The target was a peptidylprolyl isomerase from Enterococcus thailandicus, or possibly one domain of it: MAYKKGLEKNVELKDEDLQKLWASFHPEVKTQLIQLRSETDANEVKKALAADGDFSELAKEKSIEPNVKNDEGKKTFDSGTETIANEVKDASFKLKDGEVSNLITATNPKTMAKEYYLVKMLKNQDKGTDKSHYLDELKEIGTKAKLADPEFIKATISKELKNANVKIKDKDFENSLQSFTKEVPDKEETTATKK

The starting design was a 91-residue minibinder: MLEYFATAIPLIREVGKTGNPRLRKLLGQYIATFLRMMNDMQPAIRRRRAATGESEEEEAEEIRRNERVMRRYMNRLNRLRAEIERRLRAQ

The site centered on a largely nonpolar, helical face of the target that included Leu7, Phe152, Ile153, Ile157, Leu161 and Phe173. The binder covered it with Phe5 from helix 1 and Ile31 and Phe34 from helix 2, while binder Arg13 formed a salt bridge with target Glu160. Binder helices 2 and 3 also reached a second patch, the strands and loop around target Met112. All structures and binding outcomes here came from prediction, and none was measured.

## Variant 1

Introducing Leu35Gln, Arg72Lys and Arg76Pro gave a decline in predicted binding. Leu35 had rested against target Ser176 and Leu177, whereas the polar glutamine found no stable partner. Pro76 reached target Phe180 in a shifted pose, but proline may also have strained helix 3. The starting design remained the current lead.

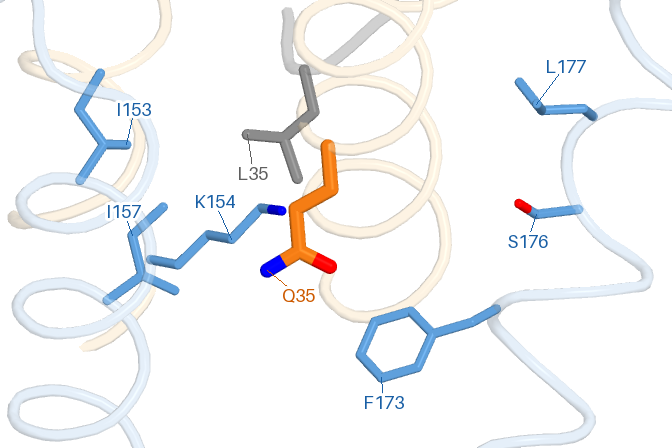
Leu35Gln, with the old side chain in gray, the new in orange, and target residues including Ser176 and Leu177 in blue. Throughout, dashed lines are the polar contacts of just the one model drawn; a bond that most other predictions lack is treated as absent in the text.

## Variant 2

Predicted binding strength for the Arg24Glu, Arg46Lys and Arg49Gln variant was higher than for the current lead. Positions 24 and 46 gave up hydrogen bonds to the target backbone at Asn165 and Lys110. However, Gln49 met target Thr107 and bonded through its backbone to target Lys114, where Arg49 had made no lasting contact. Binder Ile45 and Arg48 also engaged target Met112, so a better fit at the second patch probably outweighed the losses. All three mutations were carried forward.

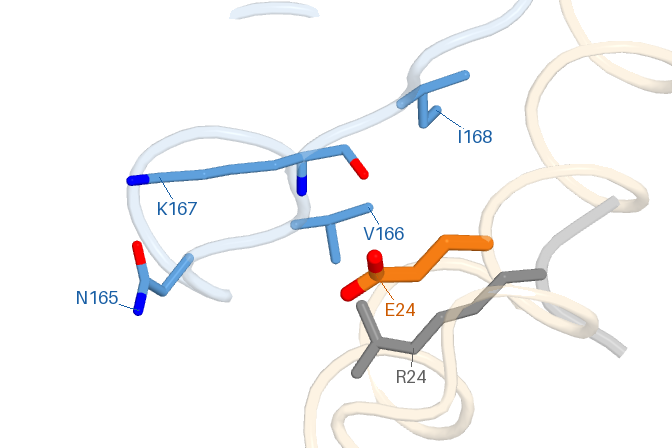
Arg24Glu beside target Asn165, Val166, Lys167 and Ile168.

## Variant 3

The modeled complex suggested that Ile9Val, Glu59Pro and Ile63Ser loosened binding relative to the current lead. Val9 still touched target Glu160, but Pro59 lacked the hydrogen bond that Glu59 had made to the backbone of target Lys114. The pose moved and binder Arg48 left target Met112, pointing to the second patch as the likely weakness.

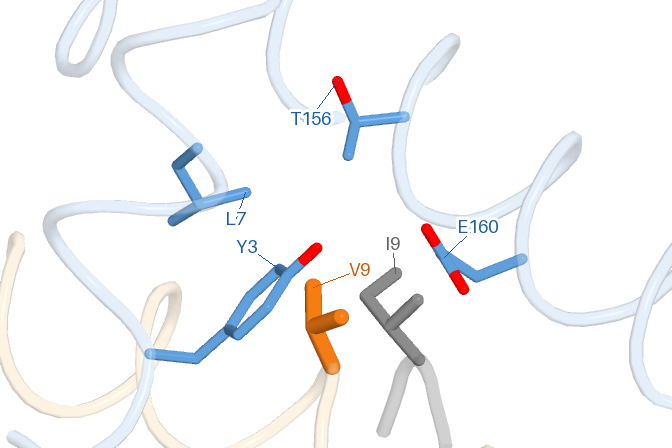
Ile9Val near target Tyr3, Leu7, Thr156 and Glu160.

## Variant 4

The predicted affinity conferred by Ile31Glu, Ala50Asp and Ile63Met trailed that of the current lead. Ile31 had nestled among target Ile157, Leu161 and Phe173. Glutamate kept only the first, plausibly because a charge is costly in such nonpolar surroundings. In the altered pose, position 63 traded target Ala113 for Lys114.

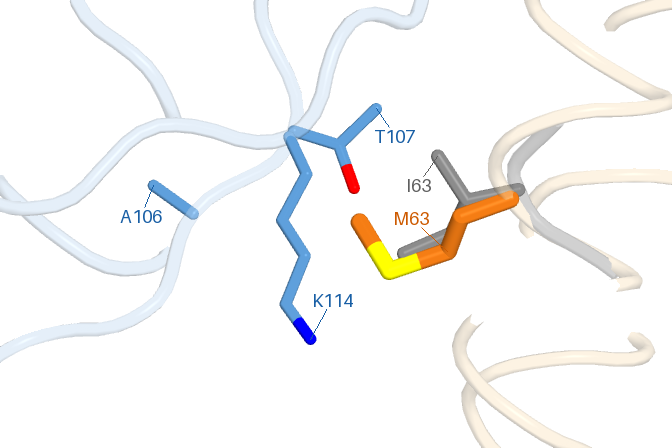
Ile63Met near target Ala106, Thr107 and Lys114, with the old binder laid onto the new pose.

## Variant 5

Bringing in Phe5Tyr, Arg48Gln and Glu54Asp lowered predicted binding. Tyr5 retained target Ile153, Thr156 and Ile157 but lost Leu7 and Phe152, suggesting that the added hydroxyl disturbed the ring's seating. Gln48 preserved the hydrogen bond to target Met112, while binder Gln49 and Glu59 lost theirs to target Lys114.

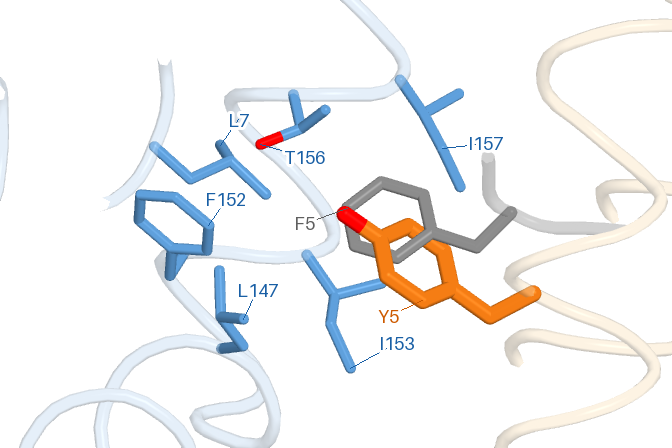
Phe5Tyr among target Leu7, Phe152, Ile153, Thr156 and Ile157.

## Variant 6

With Gly16Ser, Phe34Leu and Ala44Gly, computed binding strength fell below that of the current lead. Phe34 had covered target Ile153 and Ile157, but the smaller leucine only grazed the latter. Ser16 made firmer contact with target Ala164 than glycine had, apparently too little to compensate.

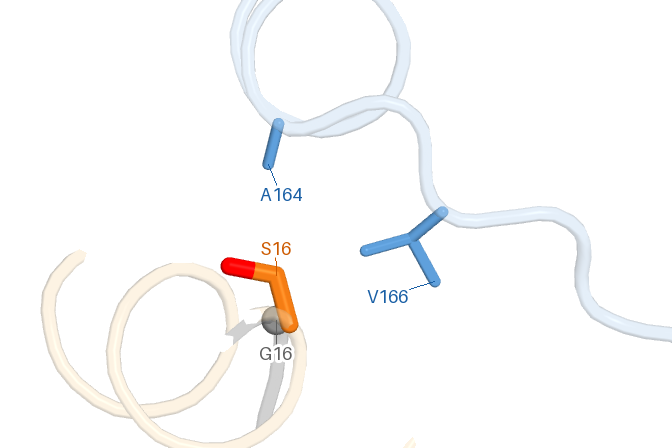
Gly16Ser beside target Ala164 and Val166.

## Variant 7

Modeling indicated that Pro10Met, Met41His and Gln49Arg weakened binding. Met10 lay against target Tyr3 as proline had, and position 41 still had no regular partner. Restoring Arg49 removed its contacts with target Thr107 and Lys114, and binder Glu59 also let go, consistent with glutamine suiting this patch better.

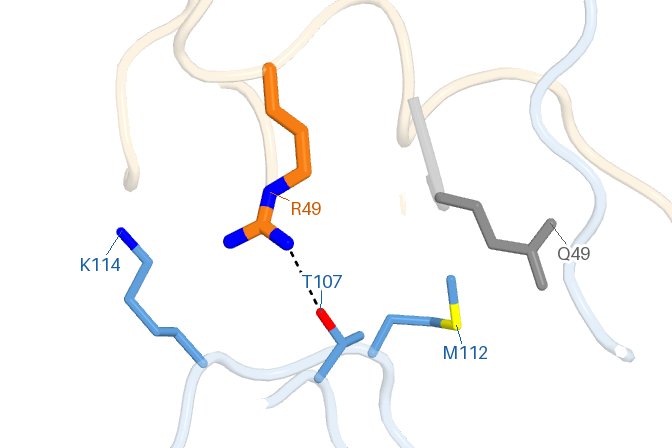
Gln49Arg near target Thr107, Met112 and Lys114, with the old binder laid onto the new pose.

## Variant 8

The expected affinity with Leu27Phe, Leu35Glu and Gln49Glu fell far short of the current lead's. Glu35 gained a hydrogen bond to target Ser179, but Phe27 lost target Ile168 and Glu49 only brushed target Thr107. The pose shifted and binder Ile31 parted from target Leu161 and Phe173, probably costing more than the polar bond returned.

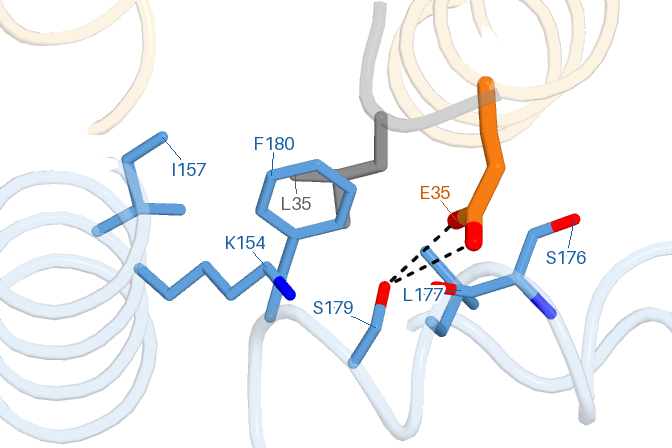
Leu35Glu near target Ser176, Leu177, Ser179 and Phe180.

## Variant 9

Introducing Ala32Val, Glu59Asp and Ile63Val brought a drop in predicted binding. Val32 added target Asp170 and Phe173 to alanine's contact with Asp172. On helix 3, however, both replacements seemed too short: Asp59 missed the backbone of target Lys114, and Val63 scarcely reached target Ala113.

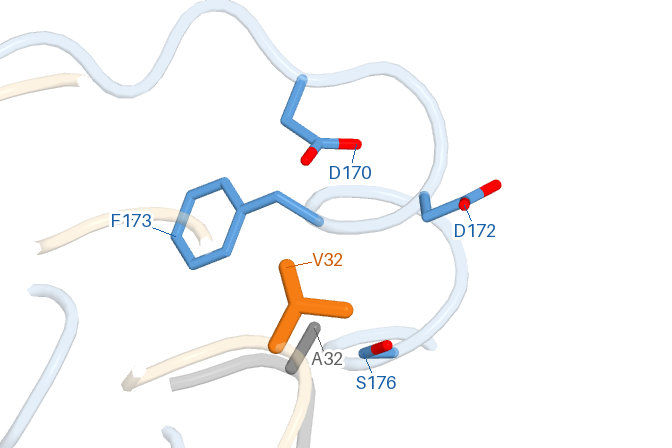
Ala32Val beside target Asp170, Asp172, Phe173 and Ser176.

## Variant 10

Modeled binding for the Phe5Leu, Leu35Ile and Glu54Leu variant was far weaker than for the current lead. Leu5 lost the aromatic contact with target Phe152, while Ile35 kept target Ser176. Binder Arg48 and Gln49 also lost their hydrogen bonds at the second patch, so the damage may have been spread across both regions.

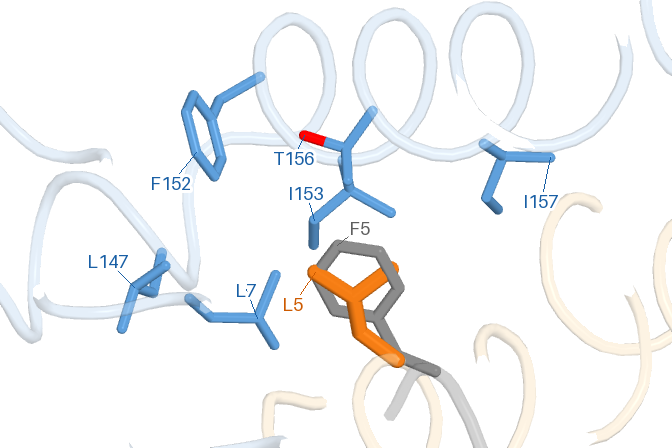
Phe5Leu among target Leu7, Phe152, Ile153 and Ile157.

## Variant 11

The modeled complex suggested that Ile9Ser, Glu59Lys and Ile63Leu greatly loosened binding. Lys59 replaced a hydrogen bond with a positive charge close to target Lys114, a likely repulsion. Ser9 hydrogen-bonded to target Glu160, but binder Arg13 lost its salt bridge there. Leu63 stayed on target Ala113.

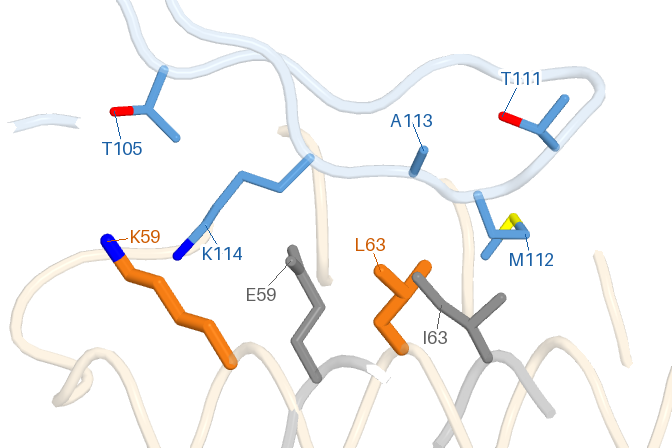
Ile63Leu and Glu59Lys near target Met112, Ala113 and Lys114.

## Variant 12

The computed affinity conferred by Ala32Lys, Ala44Asn and Ile63Asp lagged behind that of the current lead. Lys32 gained a salt bridge with target Asp170, but Asp63 abandoned target Ala113 and binder Glu59 detached too. A carboxylate was presumably a poor substitute for isoleucine against that small nonpolar residue.

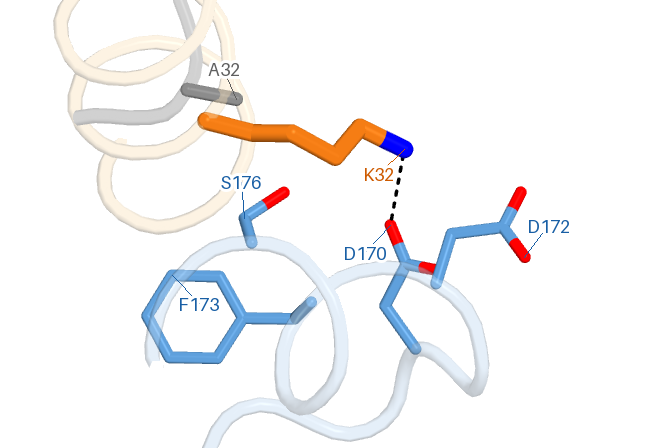
Ala32Lys beside target Asp170, Asp172 and Phe173.

## Variant 13

Introducing Arg13Lys, Glu24Phe and Ala32Leu produced essentially no shift in predicted binding. Lys13 lost the salt bridge with target Glu160, and Phe24 simply kept target Val166. Leu32 added target Phe173, and binder Arg36 paired with target Asp172. Gains and losses may have canceled, and the current lead was kept.

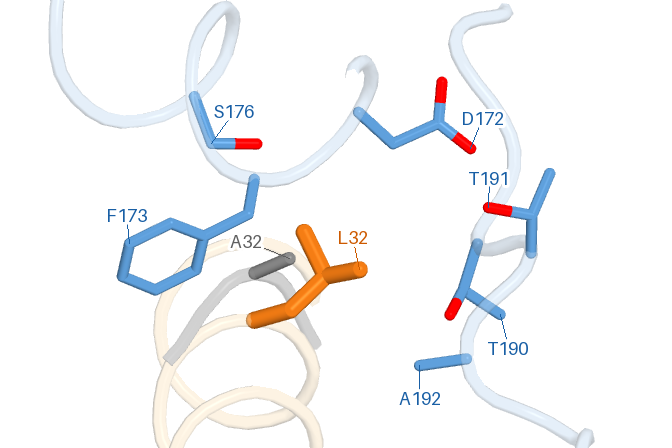
Ala32Leu near target Asp172, Phe173 and Ser176.

## Variant 14

Predicted binding strength for the Ala6Pro, Pro10Arg and Gly28Phe variant was lower than for the current lead. Pro6 settled against target Lys4 and Leu7, and Phe28 against target Val166 and Phe173, where the old residues had made only glancing contact. These gains did not explain the decline, though binder Phe5 lost target Ile157, perhaps because the neighboring proline distorted helix 1.

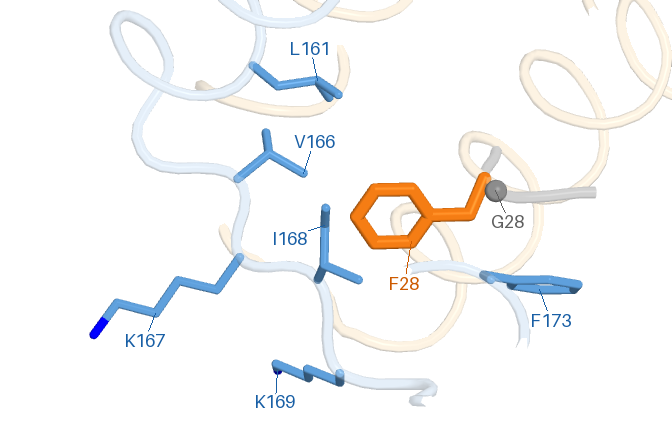
Gly28Phe among target Leu161, Val166, Ile168 and Phe173.

## Variant 15

In the model, Phe5Gln, Leu35Gln and Glu59Leu weakened binding sharply. Gln5 bonded to the backbone of target Leu147 but surrendered target Phe152, Thr156 and Ile157. Gln35 left target Ser176, Leu59 lost the bond to target Lys114, and the pose moved. Each replacement seemed to have the wrong polarity for its surroundings.

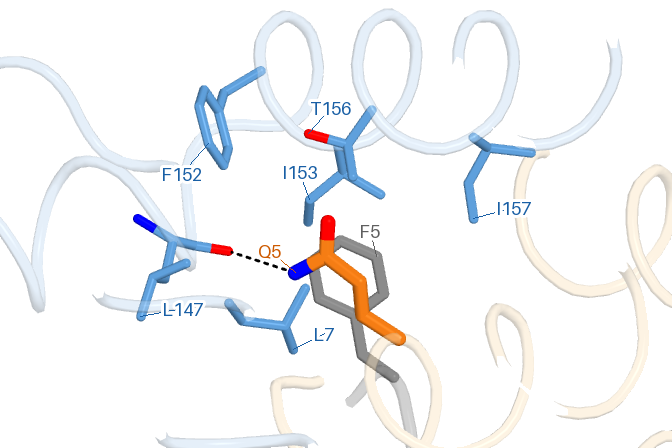
Phe5Gln among target Leu7, Leu147, Phe152 and Ile153.

## Variant 16

The predicted affinity conferred by Pro10Met, Leu35Tyr and Ile45Phe exceeded that of the current lead. Leu35 had touched only target Ser176, whereas tyrosine also spanned target Lys154, Ile157 and Leu177. Phe45 extended isoleucine's contact with target Met112 to Thr107 and Pro109, and Met10 remained on target Tyr3. The two broad rings probably filled unused surface, although neither was tested alone. All three mutations were carried forward.

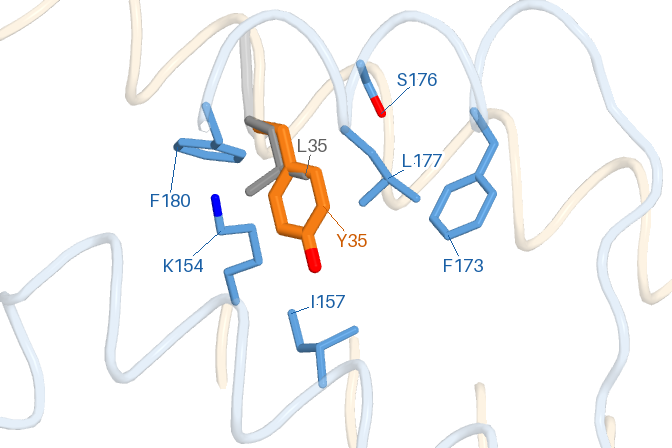
Leu35Tyr among target Lys154, Ile157, Ser176 and Leu177.

## Variant 17

Adding Phe5Tyr, Phe45Met and Ile63Ala gave a large decline in predicted binding from the current lead. Tyr5 hydrogen-bonded to target Thr156 but again lost target Phe152. Met45 and Ala63 kept their predecessors' partners, while binder Glu59 lost its bond to target Lys114. These modest changes only partly explained so large a drop.

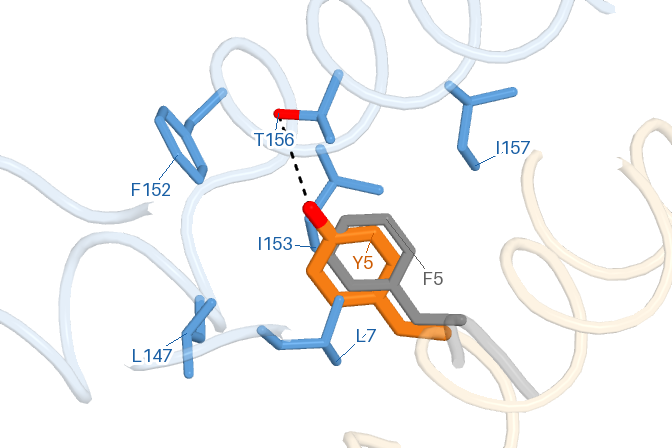
Phe5Tyr among target Leu7, Leu147, Phe152 and Thr156.

## The final design

Variant 16 was the best overall, with far stronger predicted binding than the start. It carried Pro10Met, Arg24Glu, Leu35Tyr, Ile45Phe, Arg46Lys and Arg49Gln.

Its sequence was: MLEYFATAIMLIREVGKTGNPRLEKLLGQYIATFYRMMNDMQPAFKRRQAATGESEEEEAEEIRRNERVMRRYMNRLNRLRAEIERRLRAQ

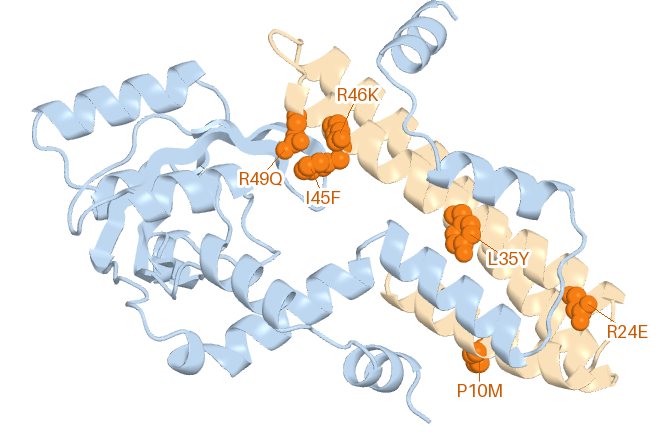
The final complex, with the target in pale blue, the binder in pale orange, and side chains that differ from the start as orange spheres.

Because mutations always came in threes, preferences at single positions remained inferences. On the target's helical face, the predictions favored large, mostly nonpolar binder side chains: Phe5 reaching target Phe152, Ile31 against target Leu161 and Phe173, and Phe34 and Tyr35 around target Ile157. At the rim, binder Arg13, Lys25 and Arg36 complemented target Glu160, Asp170 and Asp172.

At the second patch, they favored an aromatic ring at binder position 45, Gln49 beside target Thr107, Arg48 and Glu59 hydrogen-bonding to the target backbone, and Ile63 on target Ala113.

They disfavored every variant that replaced binder Phe5, Glu59 or Ile63, even conservatively, as well as those that put a charge at position 31, glutamine or glutamate at 35, or a new proline in a helix. A new hydrogen bond or salt bridge was generally not enough to improve predicted binding when established packing was lost along the way.